# Antibody contacts on an eIF4G3-like protein

The target was a protein resembling eukaryotic translation initiation factor 4 gamma 3, possibly a single domain of it. Its site was a largely helical surface mixing charged and hydrophobic side chains.

Target sequence: MADSSSFRVDTAVIKQRVPILLKYLDSDTEKELQALYALQASIVKLDQPPNLLRMFFDCLYDEEVISEDAFYKWESSKDPAEQNGKGVALKSVTAFFTWLREAEEESEDN

Starting antibody Fv: VH: EVQLVESGGGLVQPGGSLRLSCAASGFIISDFEMHWVRQAPGKGLEWVASIETVDGSTSYADSVKGRFTISADTSKNTAYLQMNSLRAEDTAVYYCARYVRLALQYWGQGTLVTVSS VL: DIQMTQSPSSLSASVGDRVTITCRASQSIDIFLAWYQQKPGKAPKLLIYSADKLQSGVPSRFSGSRSGTDFTLTISSLQPEDFATYYCQQDYSTPLTFGQGTKVEIK

Numbering is sequential along each chain. All structures and changes in binding described here were predicted, and none was measured. Each mutant was compared with the working design, the best one up to that point.

## The rim of the site and its acidic patches

Changing heavy-chain aspartate 31 to serine and glutamate 52 to leucine lowered computed binding. The old residues had rested against the target's Thr94 (from CDR-H1) and hydrogen-bonded to its Asn51 (from CDR-H2). Leucine cannot make that bond, but the mutant could not be placed reliably, and neither substitution was isolated.

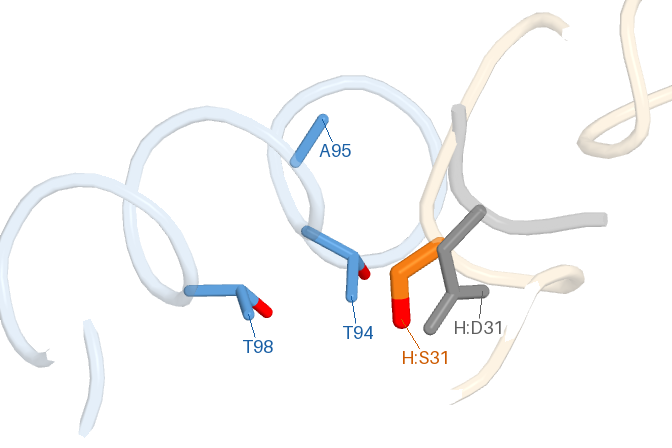
Heavy-chain aspartate 31 to serine beside target Thr94, Ala95 and Thr98, with the old side chain gray, the new one orange and target residues blue. The close-ups each come from a single predicted structure, whose polar contacts are dashed; some don't hold up in repeat predictions, and the text doesn't count them.

Heavy-chain arginine 98 to asparagine and tyrosine 106 to histidine, with light-chain phenylalanine 32 to aspartate, were computed to be strongly unfavorable. The originals had supplied, respectively, a salt bridge to the target's Glu102, a hydrogen bond to its Glu106 and packing against its Thr11. No dependable pose remained to show which mattered most.

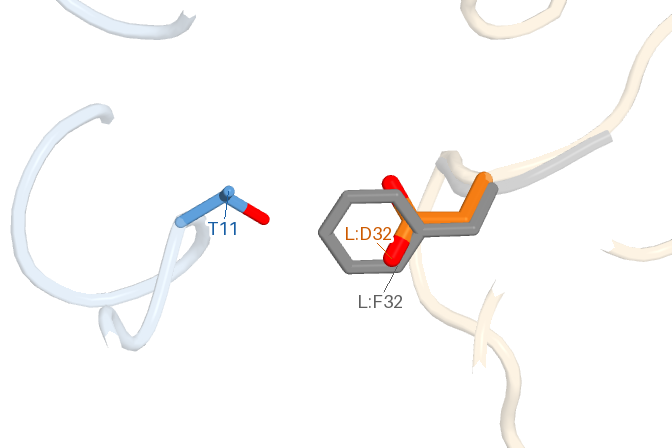
Light-chain phenylalanine 32 to aspartate near target Thr11, overlaid on the earlier pose.

With light-chain tyrosine 92 to leucine, in CDR-L3, the antibody was less likely to bind, by the model. The tyrosine had only grazed the target's Arg8 and the mutant's pose was uncertain, so the contacts left this unexplained.

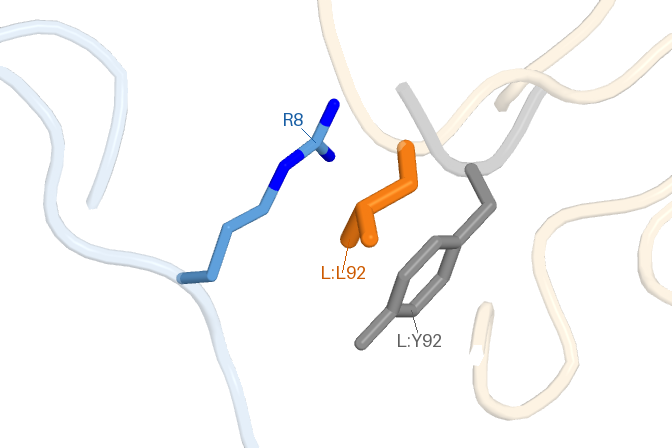
Light-chain tyrosine 92 to leucine near target Arg8.

Computed binding fell steeply for heavy-chain arginine 98 to tyrosine plus light-chain lysine 53 to tyrosine. The arginine had paired with the target's Glu102, while the CDR-L2 lysine had lain against its Asp62 and hydrogen-bonded to that backbone. No pose was convincing, perhaps because both positive charges had faced acidic surface.

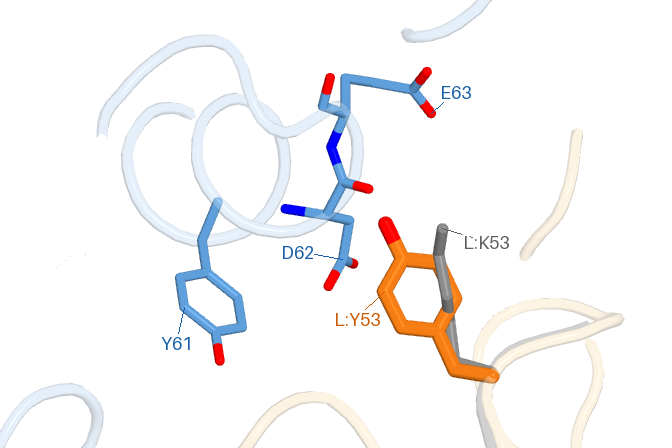
Light-chain lysine 53 to tyrosine near target Tyr61, Asp62 and Glu63, overlaid on the earlier pose.

Heavy-chain arginine 101 to glutamate, with light-chain phenylalanine 32 to isoleucine and serine 56 to glutamate, made binding far less likely, by the model. The CDR-H3 arginine had formed salt bridges with the target's Asp58 and Asp62, the phenylalanine had met its Thr11, and the serine had hydrogen-bonded to its Glu106. Both new glutamates plausibly faced repulsion, though the pose was unresolved.

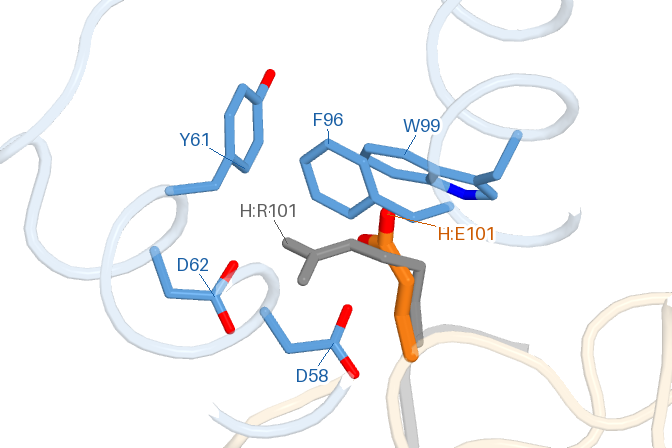
Heavy-chain arginine 101 to glutamate near target Asp58, Asp62 and Trp99, overlaid on the earlier pose.

Combining heavy-chain phenylalanine 32 to valine, arginine 98 to asparagine and arginine 101 to methionine was also computed to be very unfavorable. The CDR-H1 ring had covered the target's Ala95 and Thr98. Valine offers less surface, and neither arginine replacement can form salt bridges, which may explain why the mutant found no credible placement.

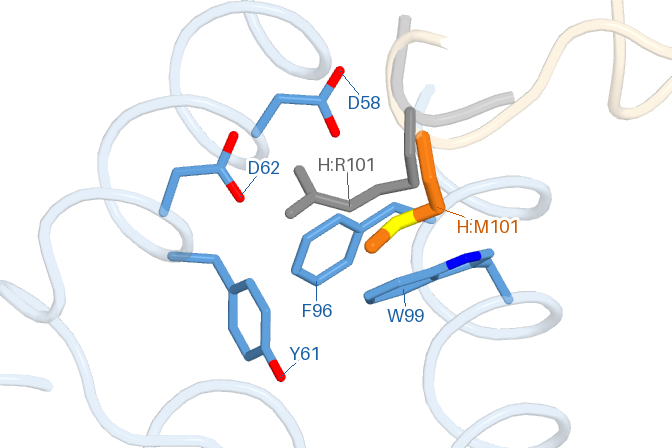
Heavy-chain arginine 101 to methionine near target Asp58, Asp62 and Trp99, overlaid on the earlier pose.

Heavy-chain aspartate 31 to phenylalanine and arginine 101 to leucine sent computed binding sharply down. A bulky ring replaced the residue beside the target's Thr94, and leucine offered its Asp58 and Asp62 no polar partner. Either could have been responsible, and the pose was again uncertain.

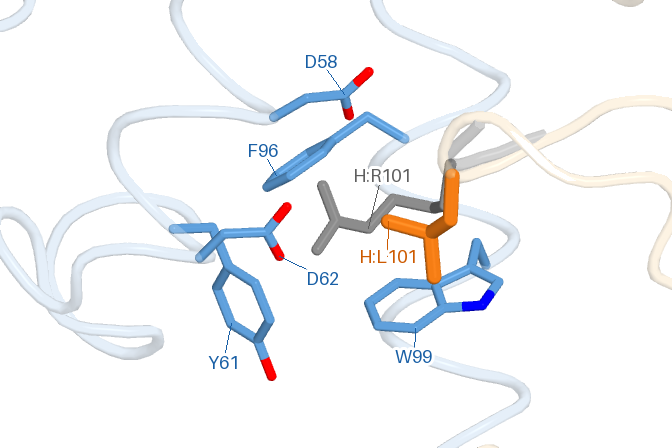
Heavy-chain arginine 101 to leucine near target Asp58, Asp62 and Trp99, overlaid on the earlier pose.

## Outer positions and the surface around target Trp99

Heavy-chain isoleucine 28 to threonine left computed binding essentially unchanged. Neither side chain at this CDR-H1 position kept contact with the target, so the starting antibody remained the working design.

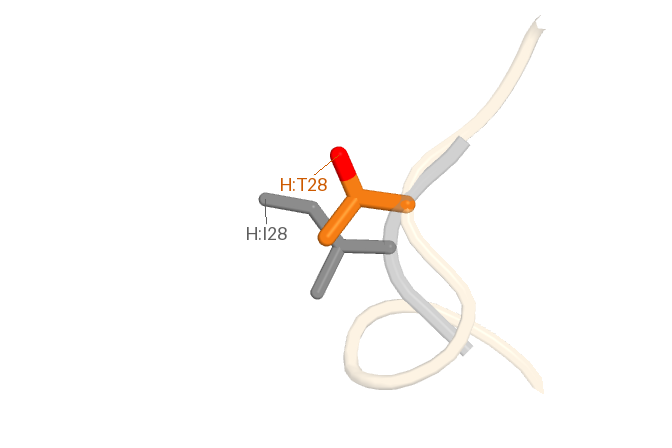
Heavy-chain isoleucine 28 to threonine, with no target residue close enough to draw.

Computed binding went up with heavy-chain threonine 58 to isoleucine and glutamine 105 to arginine, and both were kept. Position 58 made no lasting contact either way. The glutamine had brushed the target's Trp99 and Glu102, and the arginine brushed only Trp99.

Elsewhere, heavy-chain Val54, Arg101 and Leu102 gained packing with the target's Ser92, Phe96 and Asp58, respectively, while hydrogen bonds to its Asp58 backbone and Glu106 disappeared. The antibody may have settled more snugly, but neither substitution could be credited alone.

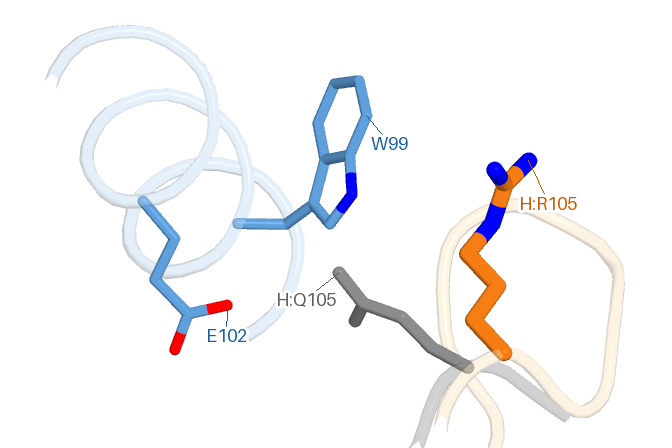
Heavy-chain glutamine 105 to arginine near target Trp99 and Glu102.

Heavy-chain phenylalanine 32 to leucine, with light-chain tyrosine 49 to phenylalanine and aspartate 52 to asparagine, was computed to be highly unfavorable. Together they removed the ring over the target's Ala95 and Thr98, a framework hydroxyl near its Asp62 and the charge paired with its Lys15. Conservative as each looked, the mutant had no trustworthy pose.

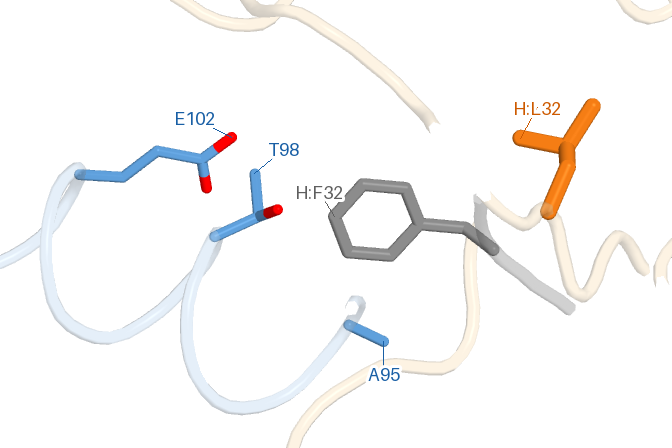
Heavy-chain phenylalanine 32 to leucine near target Ala95, Thr98 and Glu102, overlaid on the earlier pose.

Heavy-chain arginine 101 to histidine made the antibody more likely to bind, by the model, and was carried forward. Hydrogen bonds replaced the salt bridges to the target's Asp58 and Asp62. Contact with its Phe96 was lost, but histidine still lay against its Trp99, which heavy-chain Arg105 now also engaged more fully. This position apparently needed polar bonding plus packing, which glutamate, methionine and leucine were ill suited to offer beside these acids.

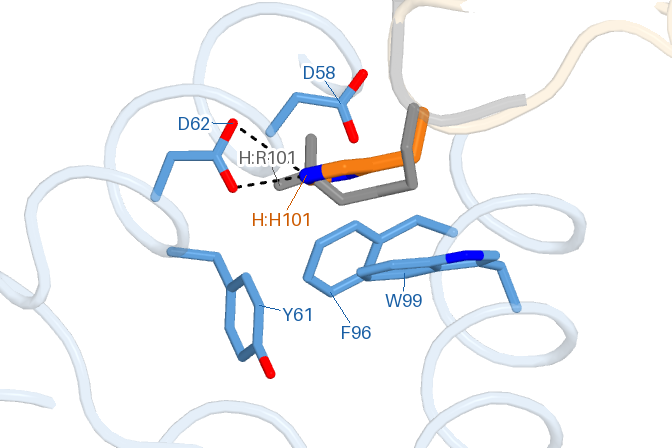
Heavy-chain arginine 101 to histidine near target Asp58, Asp62 and Trp99.

## Target Lys15, target Glu102 and the CDR-H2 edge

Light-chain isoleucine 31 to aspartate, in CDR-L1, was computed to be about neutral and was not kept at this stage. Packing against the target's Thr11 gave way to a hydrogen bond with it and a salt bridge to its Lys15. The cost of stripping water from an aspartate may have offset those bonds.

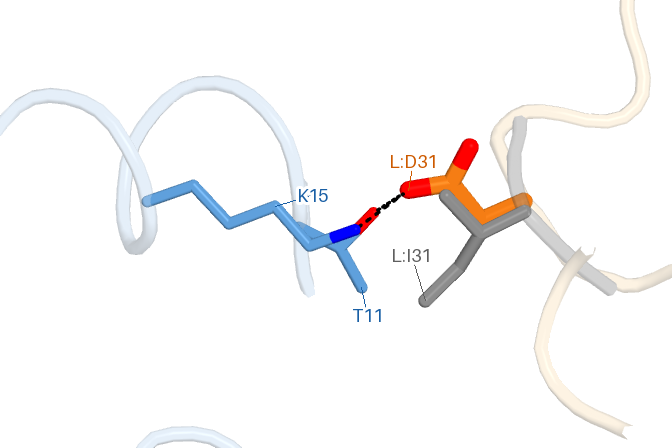
Light-chain isoleucine 31 to aspartate near target Thr11 and Lys15.

On its own, heavy-chain arginine 98 to tyrosine drove computed binding far down. The salt bridge to the target's Glu102 vanished, and tyrosine found no stable partner. Heavy-chain Val100 and Arg105 also lost their packing with the target's Ala95 and Trp99, suggesting that the bridge had helped seat CDR-H3.

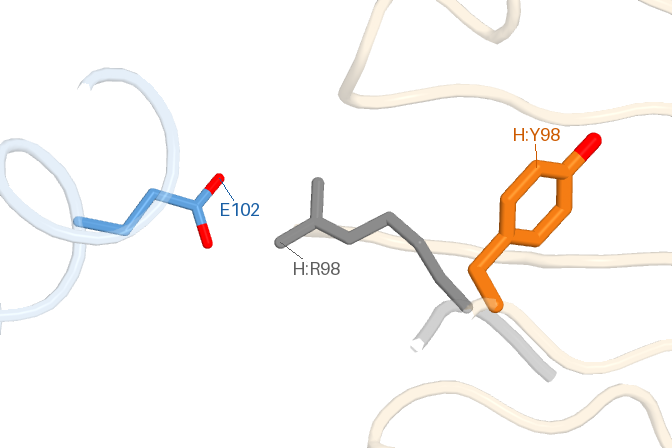
Heavy-chain arginine 98 to tyrosine near target Glu102.

The mutant with heavy-chain arginine 98 to asparagine and light-chain serine 93 to glycine was much less likely to bind, by the model. Neither new residue held contact with the target, nor had the serine. The same bridge and neighboring packing disappeared as with tyrosine, pointing again to the missing arginine.

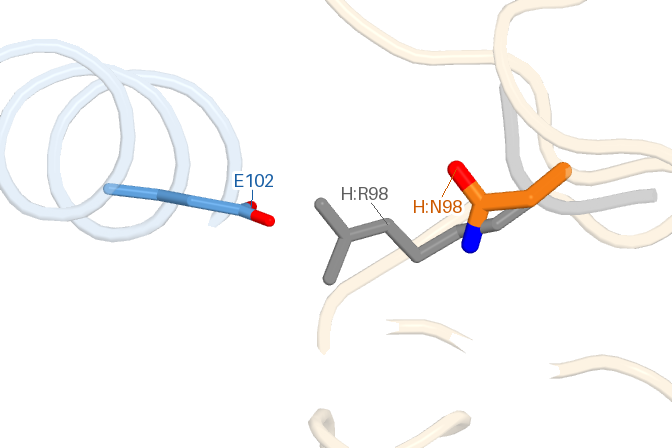
Heavy-chain arginine 98 to asparagine near target Glu102.

Heavy-chain glutamate 52 to aspartate and aspartate 55 to serine, with light-chain isoleucine 31 to aspartate, raised computed binding and entered the working design. Heavy-chain Asp52 was left just skimming the target's Asn51, without the hydrogen bond, and Ser55 kept the contact with its Pro50. Light-chain Asp31 again bonded to the target's Thr11 and Lys15. Since that substitution had been neutral alone, the gain probably involved the CDR-H2 changes, though the contacts did not show how.

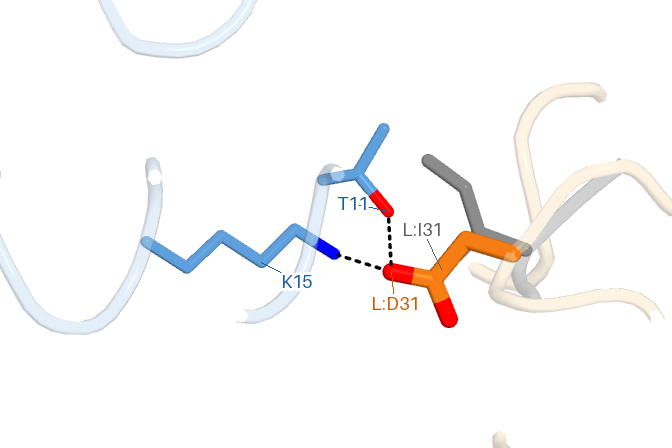
Light-chain isoleucine 31 to aspartate near target Thr11 and Lys15.

Computed binding hardly moved with heavy-chain glycine 26 to aspartate and serine 57 to phenylalanine, and neither was kept. Position 26 stayed at the fringe of the target's Glu102, while position 57 lost a glancing contact with its Ala2.

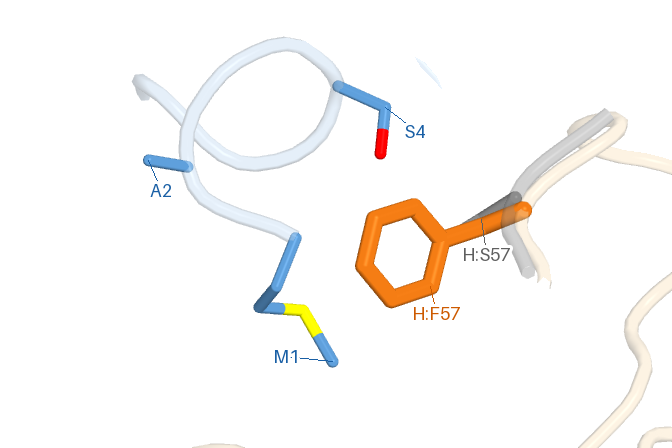
Heavy-chain serine 57 to phenylalanine near target Met1, Ala2 and Ser4.

## What the target wants

The best design carried heavy-chain Asp52, Ser55, Ile58, His101 and Arg105, plus light-chain Asp31. By the model, it was far more likely to bind than the starting antibody, with moderate confidence in the interface.

Final sequence: VH: EVQLVESGGGLVQPGGSLRLSCAASGFIISDFEMHWVRQAPGKGLEWVASIDTVSGSISYADSVKGRFTISADTSKNTAYLQMNSLRAEDTAVYYCARYVHLALRYWGQGTLVTVSS VL: DIQMTQSPSSLSASVGDRVTITCRASQSIDDFLAWYQQKPGKAPKLLIYSADKLQSGVPSRFSGSRSGTDFTLTISSLQPEDFATYYCQQDYSTPLTFGQGTKVEIK

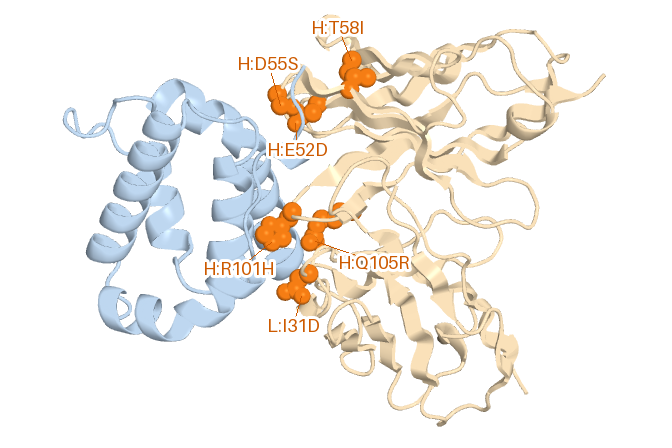
The final complex, with the target pale blue, the antibody pale orange and side chains that differ from the start as orange spheres.

The predictions favored an interface centered on CDR-H3, with heavy-chain Arg98 paired to the target's Glu102 and a polar ring, heavy-chain His101, between its Asp58, Asp62 and Trp99. Heavy-chain Phe32 and Val100 provided hydrophobic cover around the target's Ala95, and heavy-chain Glu33 paired with its Arg54, though none was tested singly. Light-chain Tyr49 and Lys53 gave polar and positive partners to the target's Asp62 and Glu63, while light-chain Phe32 and Tyr92 laid rings against its Thr11 and Arg8.

The predictions argued most clearly against replacing heavy-chain Arg98 with a neutral residue, and also against leucine at light-chain 92. Acidic or purely hydrophobic side chains at heavy-chain 101 looked unfavorable too, although they were tried only alongside other substitutions.